# Nanobody substitutions at the surface of a WxL domain-containing protein

A loop phenylalanine, lying against several nanobody side chains at once, marked the binding site on the target, a WxL domain-containing protein from an unclassified Agreia. All structures and binding outcomes described here were computed, not measured.

Target sequence: MSIAAVGALTLSVLGGSGFAAALDDPYGDEEVAVSVDIAEVEGPGALSMTVDGTTAALAETPGTPTTRLFSGSLPTVTVTDTRAPEDIPEGAFWYVLGSITDFSGDAAQPDIISADSFGWAPVLTEGDPGSVSAGDEVEPGEGFVDPEILSVAYDSAEIAPEGSWSANAGLTLKTGADVAPGKYTAQLTLSLFE

Starting nanobody (VHH): EVQLVESGGGLVQPGGSLRLSCAASGSSFSKIDMAWYRQAPGKGRELVAGIMREDVKLYADSVKGRFTISRDNAKNTLYLQMNSLRPEDTAVYYCAFPEYPPFDDGGGYYWGQGTLVTVSS

Computed backbone of the complex, before any changes:
């Protein structure tokens, strides 16, 4: 079993409504809060993960007459490897997976089913793209039944001297035009494995 | 003792297909990461495709869309379906999975002996 760091992120979505008073946007914002719980790995030299925030808000962007779109960014996820390469098994690779709950509304609205509606577009923000790759884009409705890859290293021992790599993801929630208004939240869990 | 035996390699023309198999004995691998690697003559070993816990799949960019990894946990067998083969796919292909117990100071992968794939006209 690979070393794992497990984080849970809470995503929330605030649906637009006719009550636009006191909001920064004349049409209202949709917010998704994301949180993570991270366990540290102790010992001489370690592979570990940190996340630079505990929430992510989604805000509405232009959709179609039949769909509404909400976008935001995953907080930056940094993987750090302080191990000496000789302490890393030949052929080892590490990866970060994300999984997400459905979005729950704060006023008994029907849930927004993440497997139907949620997607992300991982991107490497720090580090050599020849060493670590961002996961493939997942369009809403095409994934998140099972966990999806945020980032992956193909040869842990070769790249360990680089020390750290960072990724985030564009987040997308796509709903029908008739989605019930309100604040919705989901929990996205980030896990590091080797 | 765990043993891995790769098979299915051979000579094929560009554009052809092969299906590699990796049979494992001595251990169940239904909940562990497994991978195919390849090594061309004079080059380092590189990851080709992985299948991870919960059947999450990973492909090197050079093979995305052409190769498919899968496994049959009841038969302890890992597969690699290779389509649209190119001369640069020529290599010895190895399957691997983590040594049990998992990666902790001195852990590693179990490796097979490899199966040669040659793609040439």
């Amino acid at each position: 079993m690979s070393i794992a760091a497990v984080g849970a992120l809470t995503l929330s979505v605030l649906g637009g409504s006719g009550f636009a008073a006191a909001l920064d946007d004349p049409y209202g914002d949709e917010e998704v809060a994301v949180s993570v719980d991270i366990a540290e790995v102790e010992g001489p030299g370690a592979l570990s993960m940190t996340v630079d925030g505990t929430t992510a808000a989604l805000a509405e962007t232009p959709g179609t007459p039949t769909t509404r779109l909400f976008s935001g960014s995953l907080p930056t996820v940094t993987v750090t490897d302080t191990r000496a390469p000789e302490d890393i098994p030949e052929g080892a690779f590490w990866y970060v997976l994300g999984s997400i709950t459905d979005f729950s509304g704060d006023a008994a609205q029907p849930d927004i089913i993440s497997a139907d509606s949620f997607g992300w577009a991982p991107v490497l923000t720090e580090g050599d793209p020849g060493s670590v790759s961002a996961g493939d884009e997942v369009e809403p409705g095409e994934g998140f039944v099972d966990p999806e890859i945020l980032s992956v290293a193909y040869d842990s021992a070769e790249i360990a001297p680089e020390g750290s790599w960072s990724a985030n993801a564009g987040l997308t929630l796509k709903t029908g035009a008739d989605v019930a208004p309100g604040k919705y939240t989901a929990q996205l869990t980030l896990s590091l494995f080797e | 003792e765990v043993q891995l035996v790769e098979s299915g390699g051979g000579l094929v023309q560009p554009g052809g297909s092969l299906r590699l198999s990796c049979a494992a004995s001595g251990s169940s691998f239904s909940k562990i990461d497994m991978a195919w690697y390849r090594q061309a003559p004079g080059k380092g070993r590189e990851l080709v495709a992985g299948i991870m816990r919960e059947d999450v799949k990973l492909y090197a960019d050079s093979v995305k869309g052409r190769f498919t990894i899968s496994r049959d946990n009841a038969k302890n067998t890992l597969y690699l379906q290779m389509n649209s083969l190119r001369p640069e796919d020529t290599a010895v292909y190895y399957c691997a999975f983590p040594e049990y117990p998992p990666f902790d100071d001195g852990g590693g992968y179990y490796w097979g002996q490899g199966t040669l794939v040659t793609v040439s006209s």

Residues are numbered sequentially along each chain, not by an antibody scheme. That phenylalanine, target Phe93, formed a patch with Tyr95 that held the binder's Met52 in CDR2. Nearby, binder Val56 and Leu58 covered a nonpolar stretch including target Leu97, Ile149 and Val152. CDR3 and the framework met the target loop running from Pro89 to Phe93, where binder Arg45 formed a salt bridge with Glu90.

Each variant was compared with the parent sequence, meaning the best design up to that point. Substitutions always refer to the binder.

## CDR3 and the loop around target Glu90

The first variant, G108E+Y109R, altered two CDR3 residues. Gly108 had grazed target Pro89, while Tyr109 had rested on Gly91, Ala92 and Phe93. Predicted affinity increased, and this became the parent sequence. Arg109 formed a hydrogen bond to the backbone of target Glu90, whereas Glu108 found no lasting partner. Binder Pro98 settled against Phe93, although Pro102 and Phe103 gave up some packing. A long hydrogen-bond donor may suit this acidic loop, but the two substitutions were not separated.

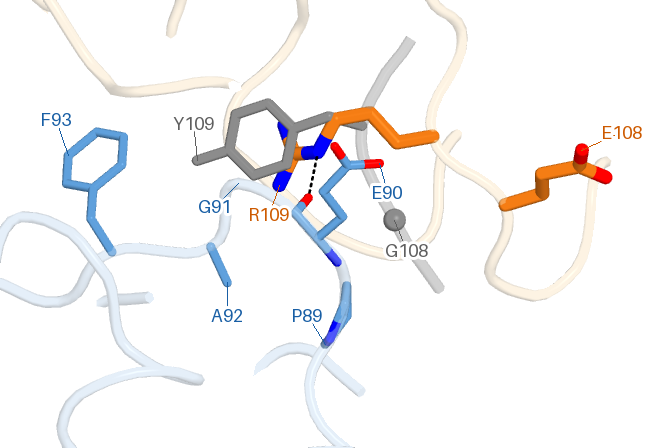
G108E+Y109R, with old side chains in gray, new ones in orange and target residues Pro89 to Phe93 in blue. Only one of the repeated predictions is pictured each time, with dashes for its possible hydrogen bonds; the text follows the consensus of the predictions, so the two can differ.

P101D placed an acid at a CDR3 position where proline had made no stable contact with the target. The substitution was expected to reduce affinity and was dropped. Asp101 also lacked a partner, and binder Pro98 left target Phe93 while Arg109 came to rest on Gly91. Added negative charge may have been unwelcome near an acidic target, or may have altered the loop's shape.

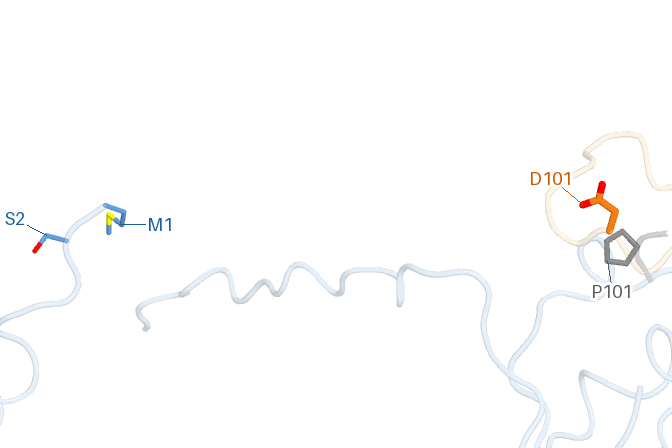
P101D with target Met1 and Ser2.

In Y100A, the neighboring tyrosine, which had leaned on target Pro89, was cut back to alanine. Predicted affinity was essentially unchanged, so the parent sequence stayed. Ala100 no longer reached the target, suggesting that the ring's contact had contributed little.

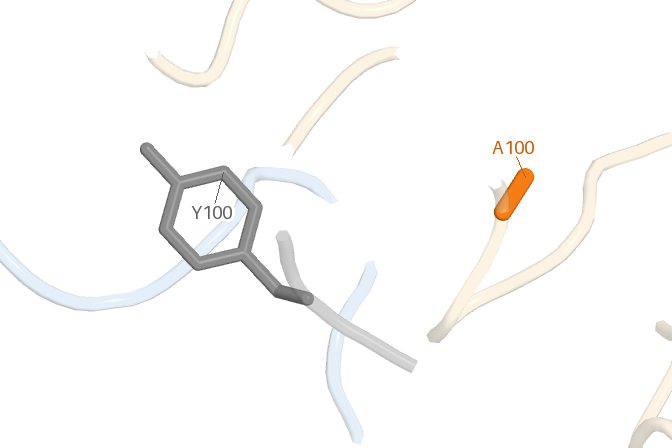
Y100A, with the old binder overlaid on the new pose.

P101K+R109H replaced both the noncontacting proline and the arginine bonded to the backbone of target Glu90. Predicted affinity decreased, and the pair was set aside. Neither new residue held a steady contact, and binder Val56 lost its packing on target Pro147. Histidine was probably too short to reproduce the arginine's bond, though Lys101 could have shared the blame.

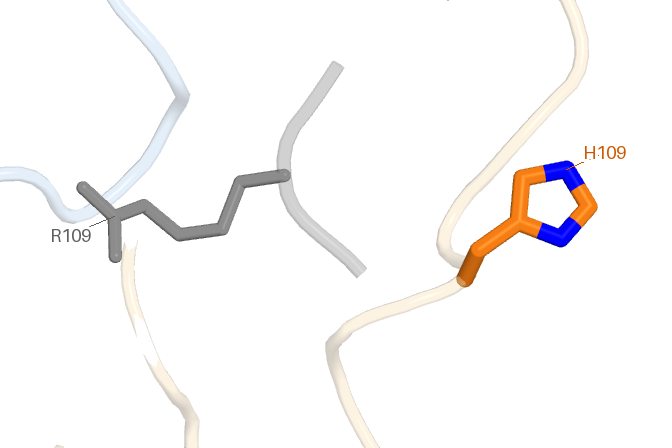
R109H, with the old binder superimposed on the new pose.

## Positions along CDR2 and CDR3

Y59W+Y100D changed CDR2 Tyr59, whose backbone was hydrogen-bonded to target Tyr154, together with Tyr100 beside target Pro89. There was no appreciable change in predicted affinity, and neither substitution was kept. Trp59 preserved the bond, as a main-chain interaction would allow, and Asp100 made no regular contact. The pose shifted, with binder Arg109 gaining packing and a backbone hydrogen bond at target Gly91 while Pro98 left Phe93. These changes may have offset one another.

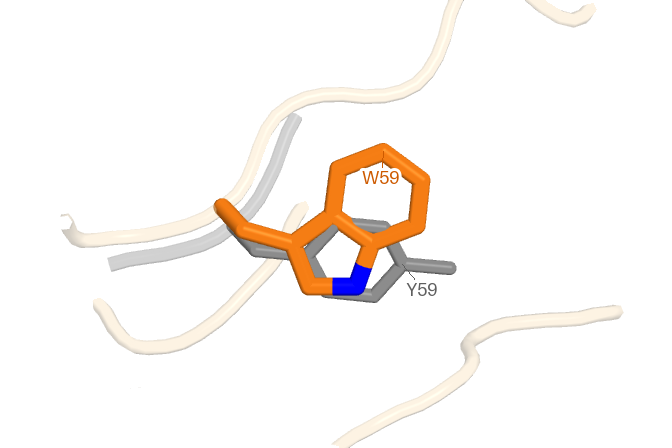
Close-up of Y59W.

P101S put a small polar residue in place of the proline that stood clear of the target. The variant was predicted to bind about as well as the parent sequence, which was retained. Ser101 likewise made no steady contact, so proline's rigidity appeared dispensable here.

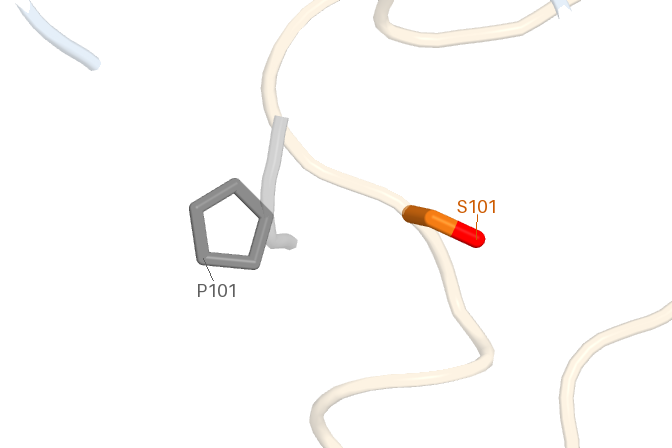
P101S, with the old binder laid over the new pose.

P101H introduced an imidazole ring at the same unengaged position. Predicted affinity held level, and the substitution was not adopted. His101 only brushed target Pro89. Since both serine and histidine were tolerated, the earlier penalty for aspartate more likely reflected its charge than the loss of proline.

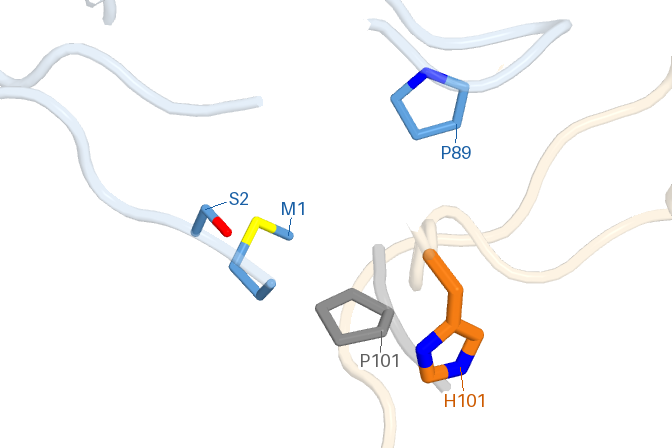
P101H with target Met1, Ser2 and Pro89.

R53Q+Y100E exchanged CDR2 Arg53, which had lain against target Phe193, and Tyr100, which had touched Pro89. The combination was expected to reduce affinity and was discarded. In a shifted pose, Gln53 packed on target Met1 and Glu100 just reached it. Binder Arg109 gained contacts with Gly91, but framework Tyr37 lost its hold on that glycine, and the salt bridge from Arg45 to target Glu90 broke. Losing these framework contacts was a plausible cause, though it could not be assigned to either substitution.

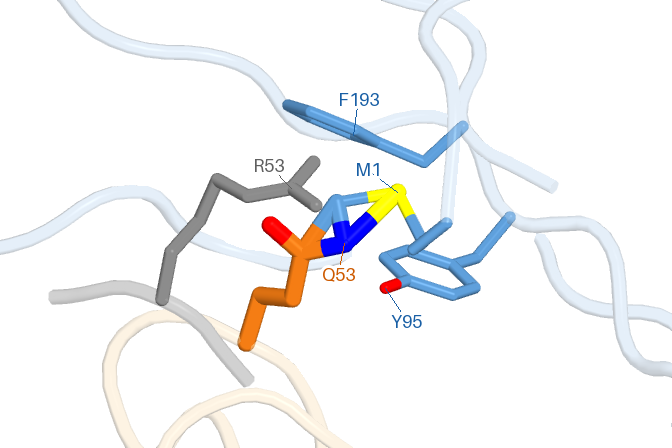
R53Q with target Met1, Tyr95 and Phe193.

Y100K replaced the ring next to target Pro89 with a flexible, positively charged chain. The effect on predicted affinity was negligible, leaving the parent sequence in place. Lys100 found no consistent partner. Like the alanine variant, this suggested that position 100 contributed little to the interface.

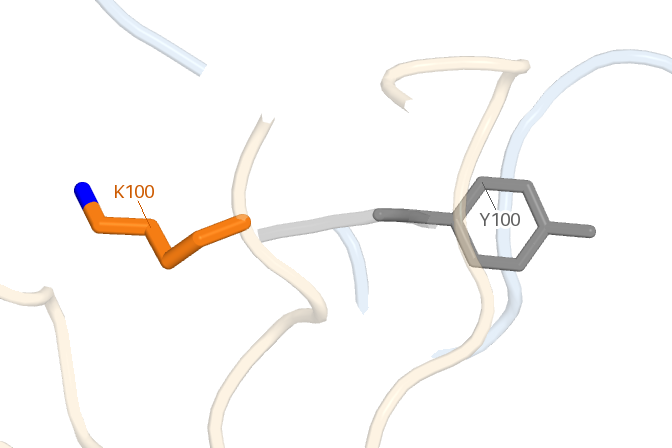
Y100K, with the old binder overlaid on the new pose.

## CDR2 and the aromatic patch

K57I+Y59F made two CDR2 residues less polar. Lys57 had skimmed target Ile149, and Tyr59 had bonded to Tyr154 through its backbone. Predicted affinity remained about the same, and the pair was not carried forward. Ile57 touched Ile149 just as lightly, and Phe59 kept the backbone bond. Added hydrophobicity evidently offered little where side chains hardly met the target.

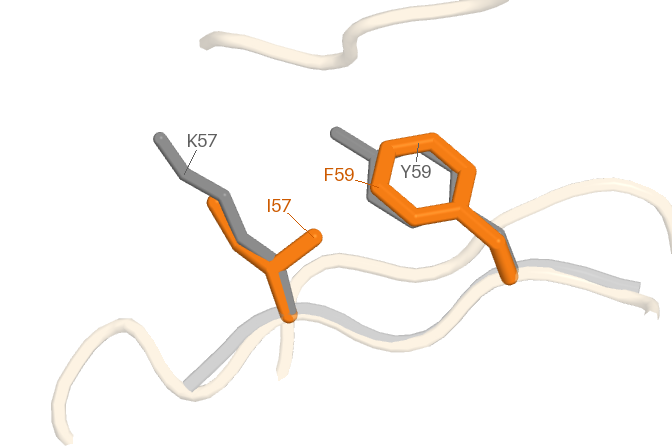
Close-up of K57I+Y59F.

M52L changed the methionine packed against target Phe93 and Tyr95. This substitution was expected to enhance affinity, and it entered the parent sequence. Leu52 contacted the same rings, so no new partner explained the gain. Its branched, less flexible side chain may have fitted the patch more snugly or lost less freedom on binding.

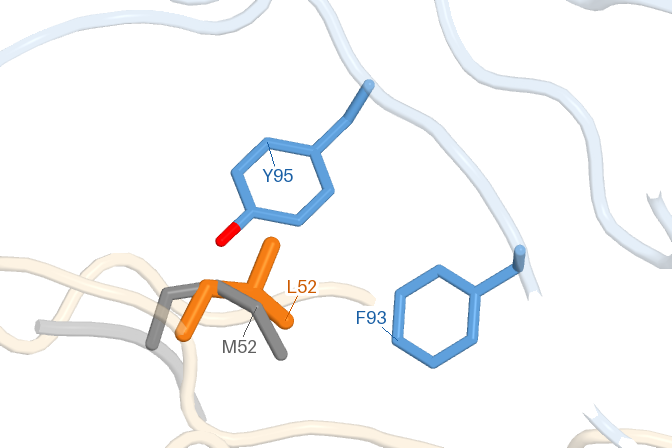
M52L with target Phe93 and Tyr95.

R53Q was next made alone, removing the arginine that lay on target Phe193. Predicted affinity decreased, so arginine was kept. Gln53 still packed on Phe193 and added side-chain and backbone hydrogen bonds to target Tyr95, against which binder Asp33 now also packed. These added contacts did not explain the decline. Both variants containing Gln53 were predicted to bind less well, suggesting that arginine's length or positive charge mattered, perhaps because target Glu194 lay nearby.

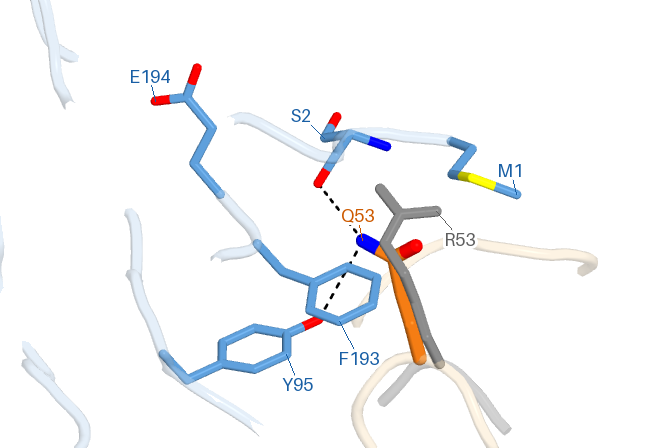
R53Q with target Met1, Ser2, Tyr95, Phe193 and Glu194.

## CDR3 residues at the margin of the interface

D104T removed a negative charge from a CDR3 residue that had no steady contact with the target. Predicted affinity increased, making this variant the parent sequence. Thr104 also stayed clear of the target, but the pose shifted. Binder Asp33 packed on target Phe93 and Tyr95, and the backbone of Arg53 bonded to Tyr95. Meanwhile, Pro98 left Phe93, and Arg109 and Trp111 lost hydrogen bonds to target Glu90. The benefit was probably indirect, arising from reduced charge repulsion or better seating on the aromatic patch.

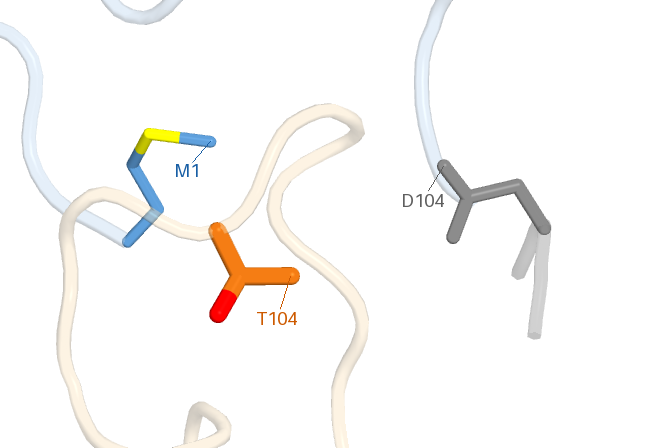
D104T with target Met1, the old binder superimposed on the new pose.

G106E added an acidic side chain to a CDR3 glycine that had lightly touched target Met1 and Pro89. The variant was expected to reduce affinity and was not retained. Glu106 made no stable contact, and the pose moved again. Binder Pro98 regained Phe93 and Trp111 its bond to Glu90, but Asp33 left Phe93, Arg109 left Gly91, and Asp61 lost a hydrogen bond to target Ser133. Either the added charge or the loss of glycine's flexibility could have been responsible.

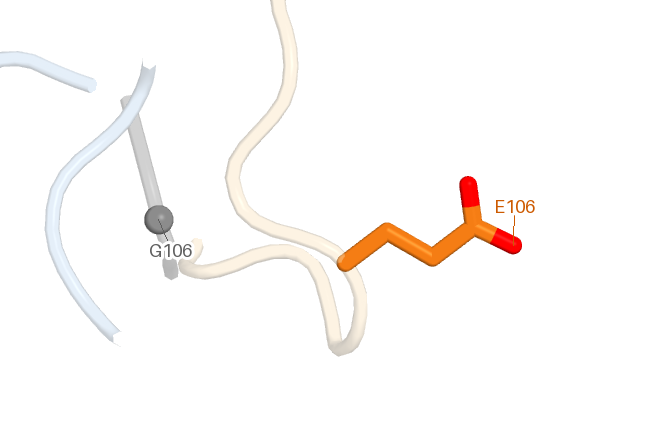
G106E, with the old binder laid over the new pose.

P98T replaced a proline near the base of CDR3 that had no persistent target contact in this parent sequence. Predicted affinity decreased sharply, and the proline stayed. Thr98 did not engage the target either, yet binder Asp33 lost its packing on Phe93, Arg45 its salt bridge with Glu90, and Asp61 its bond to Ser133. Such scattered losses suggested that the proline had held CDR3 in a shape on which the wider interface depended.

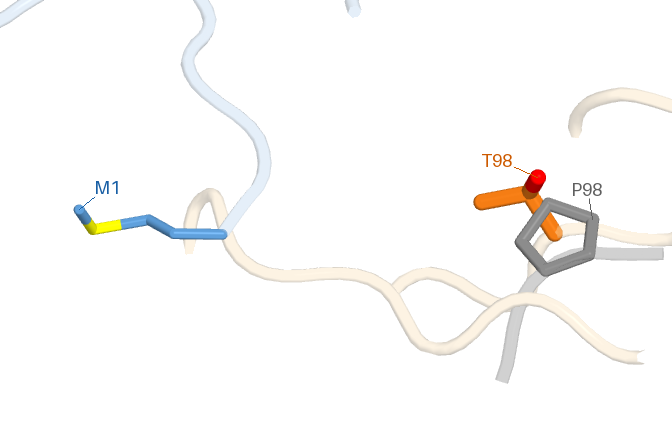
P98T with target Met1.

## What the target favored

The best design carried M52L+D104T+G108E+Y109R, and its predicted affinity was far higher than that of the starting nanobody. Its interface was modelled with confidence.

Final sequence: EVQLVESGGGLVQPGGSLRLSCAASGSSFSKIDMAWYRQAPGKGRELVAGILREDVKLYADSVKGRFTISRDNAKNTLYLQMNSLRPEDTAVYYCAFPEYPPFTDGGERYWGQGTLVTVSS

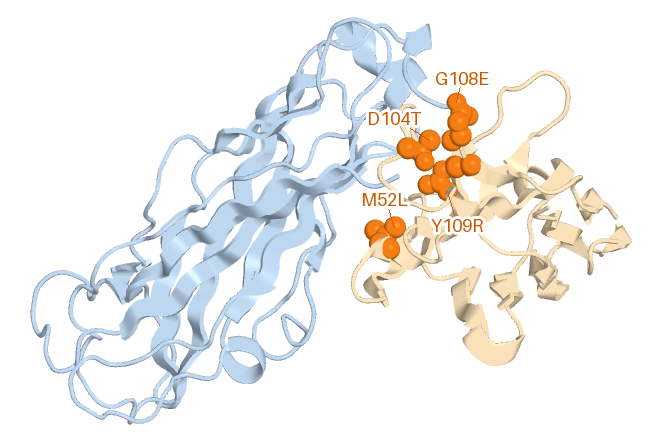
The whole final complex, with the target in pale blue, the binder in pale orange and side chains that differ from the start as orange spheres.

The predictions favored nonpolar coverage of target Phe93 and Tyr95, with leucine preferred to methionine at binder position 52 and Asp33 hydrogen-bonding to Tyr95. Binder Leu47, Val56 and Leu58, never varied, extended this packing toward target Leu97, Pro147, Ile149, Val152 and Tyr154. Against target Phe193, position 53 was better served by arginine than glutamine.

Framework Tyr37, Arg45 and Trp111 held the target loop at Glu90 and Gly91, while Asp61 and Lys64 paired with target Ser133 and Asp136. Arg109, favored in combination with Glu108, finally packed on Gly91 and Phe93.

Within CDR3, the predictions favored keeping Pro98, using neutral threonine at 104, and avoiding acids at 101 and 106, although acids were accommodated at 108 and, in one pairing, at 100. Positions 57, 59 and 100 tolerated change without predicted gain. Above all, the models favored preserving the CDR3 shape and framework contacts that appeared to seat the nanobody on the aromatic patch.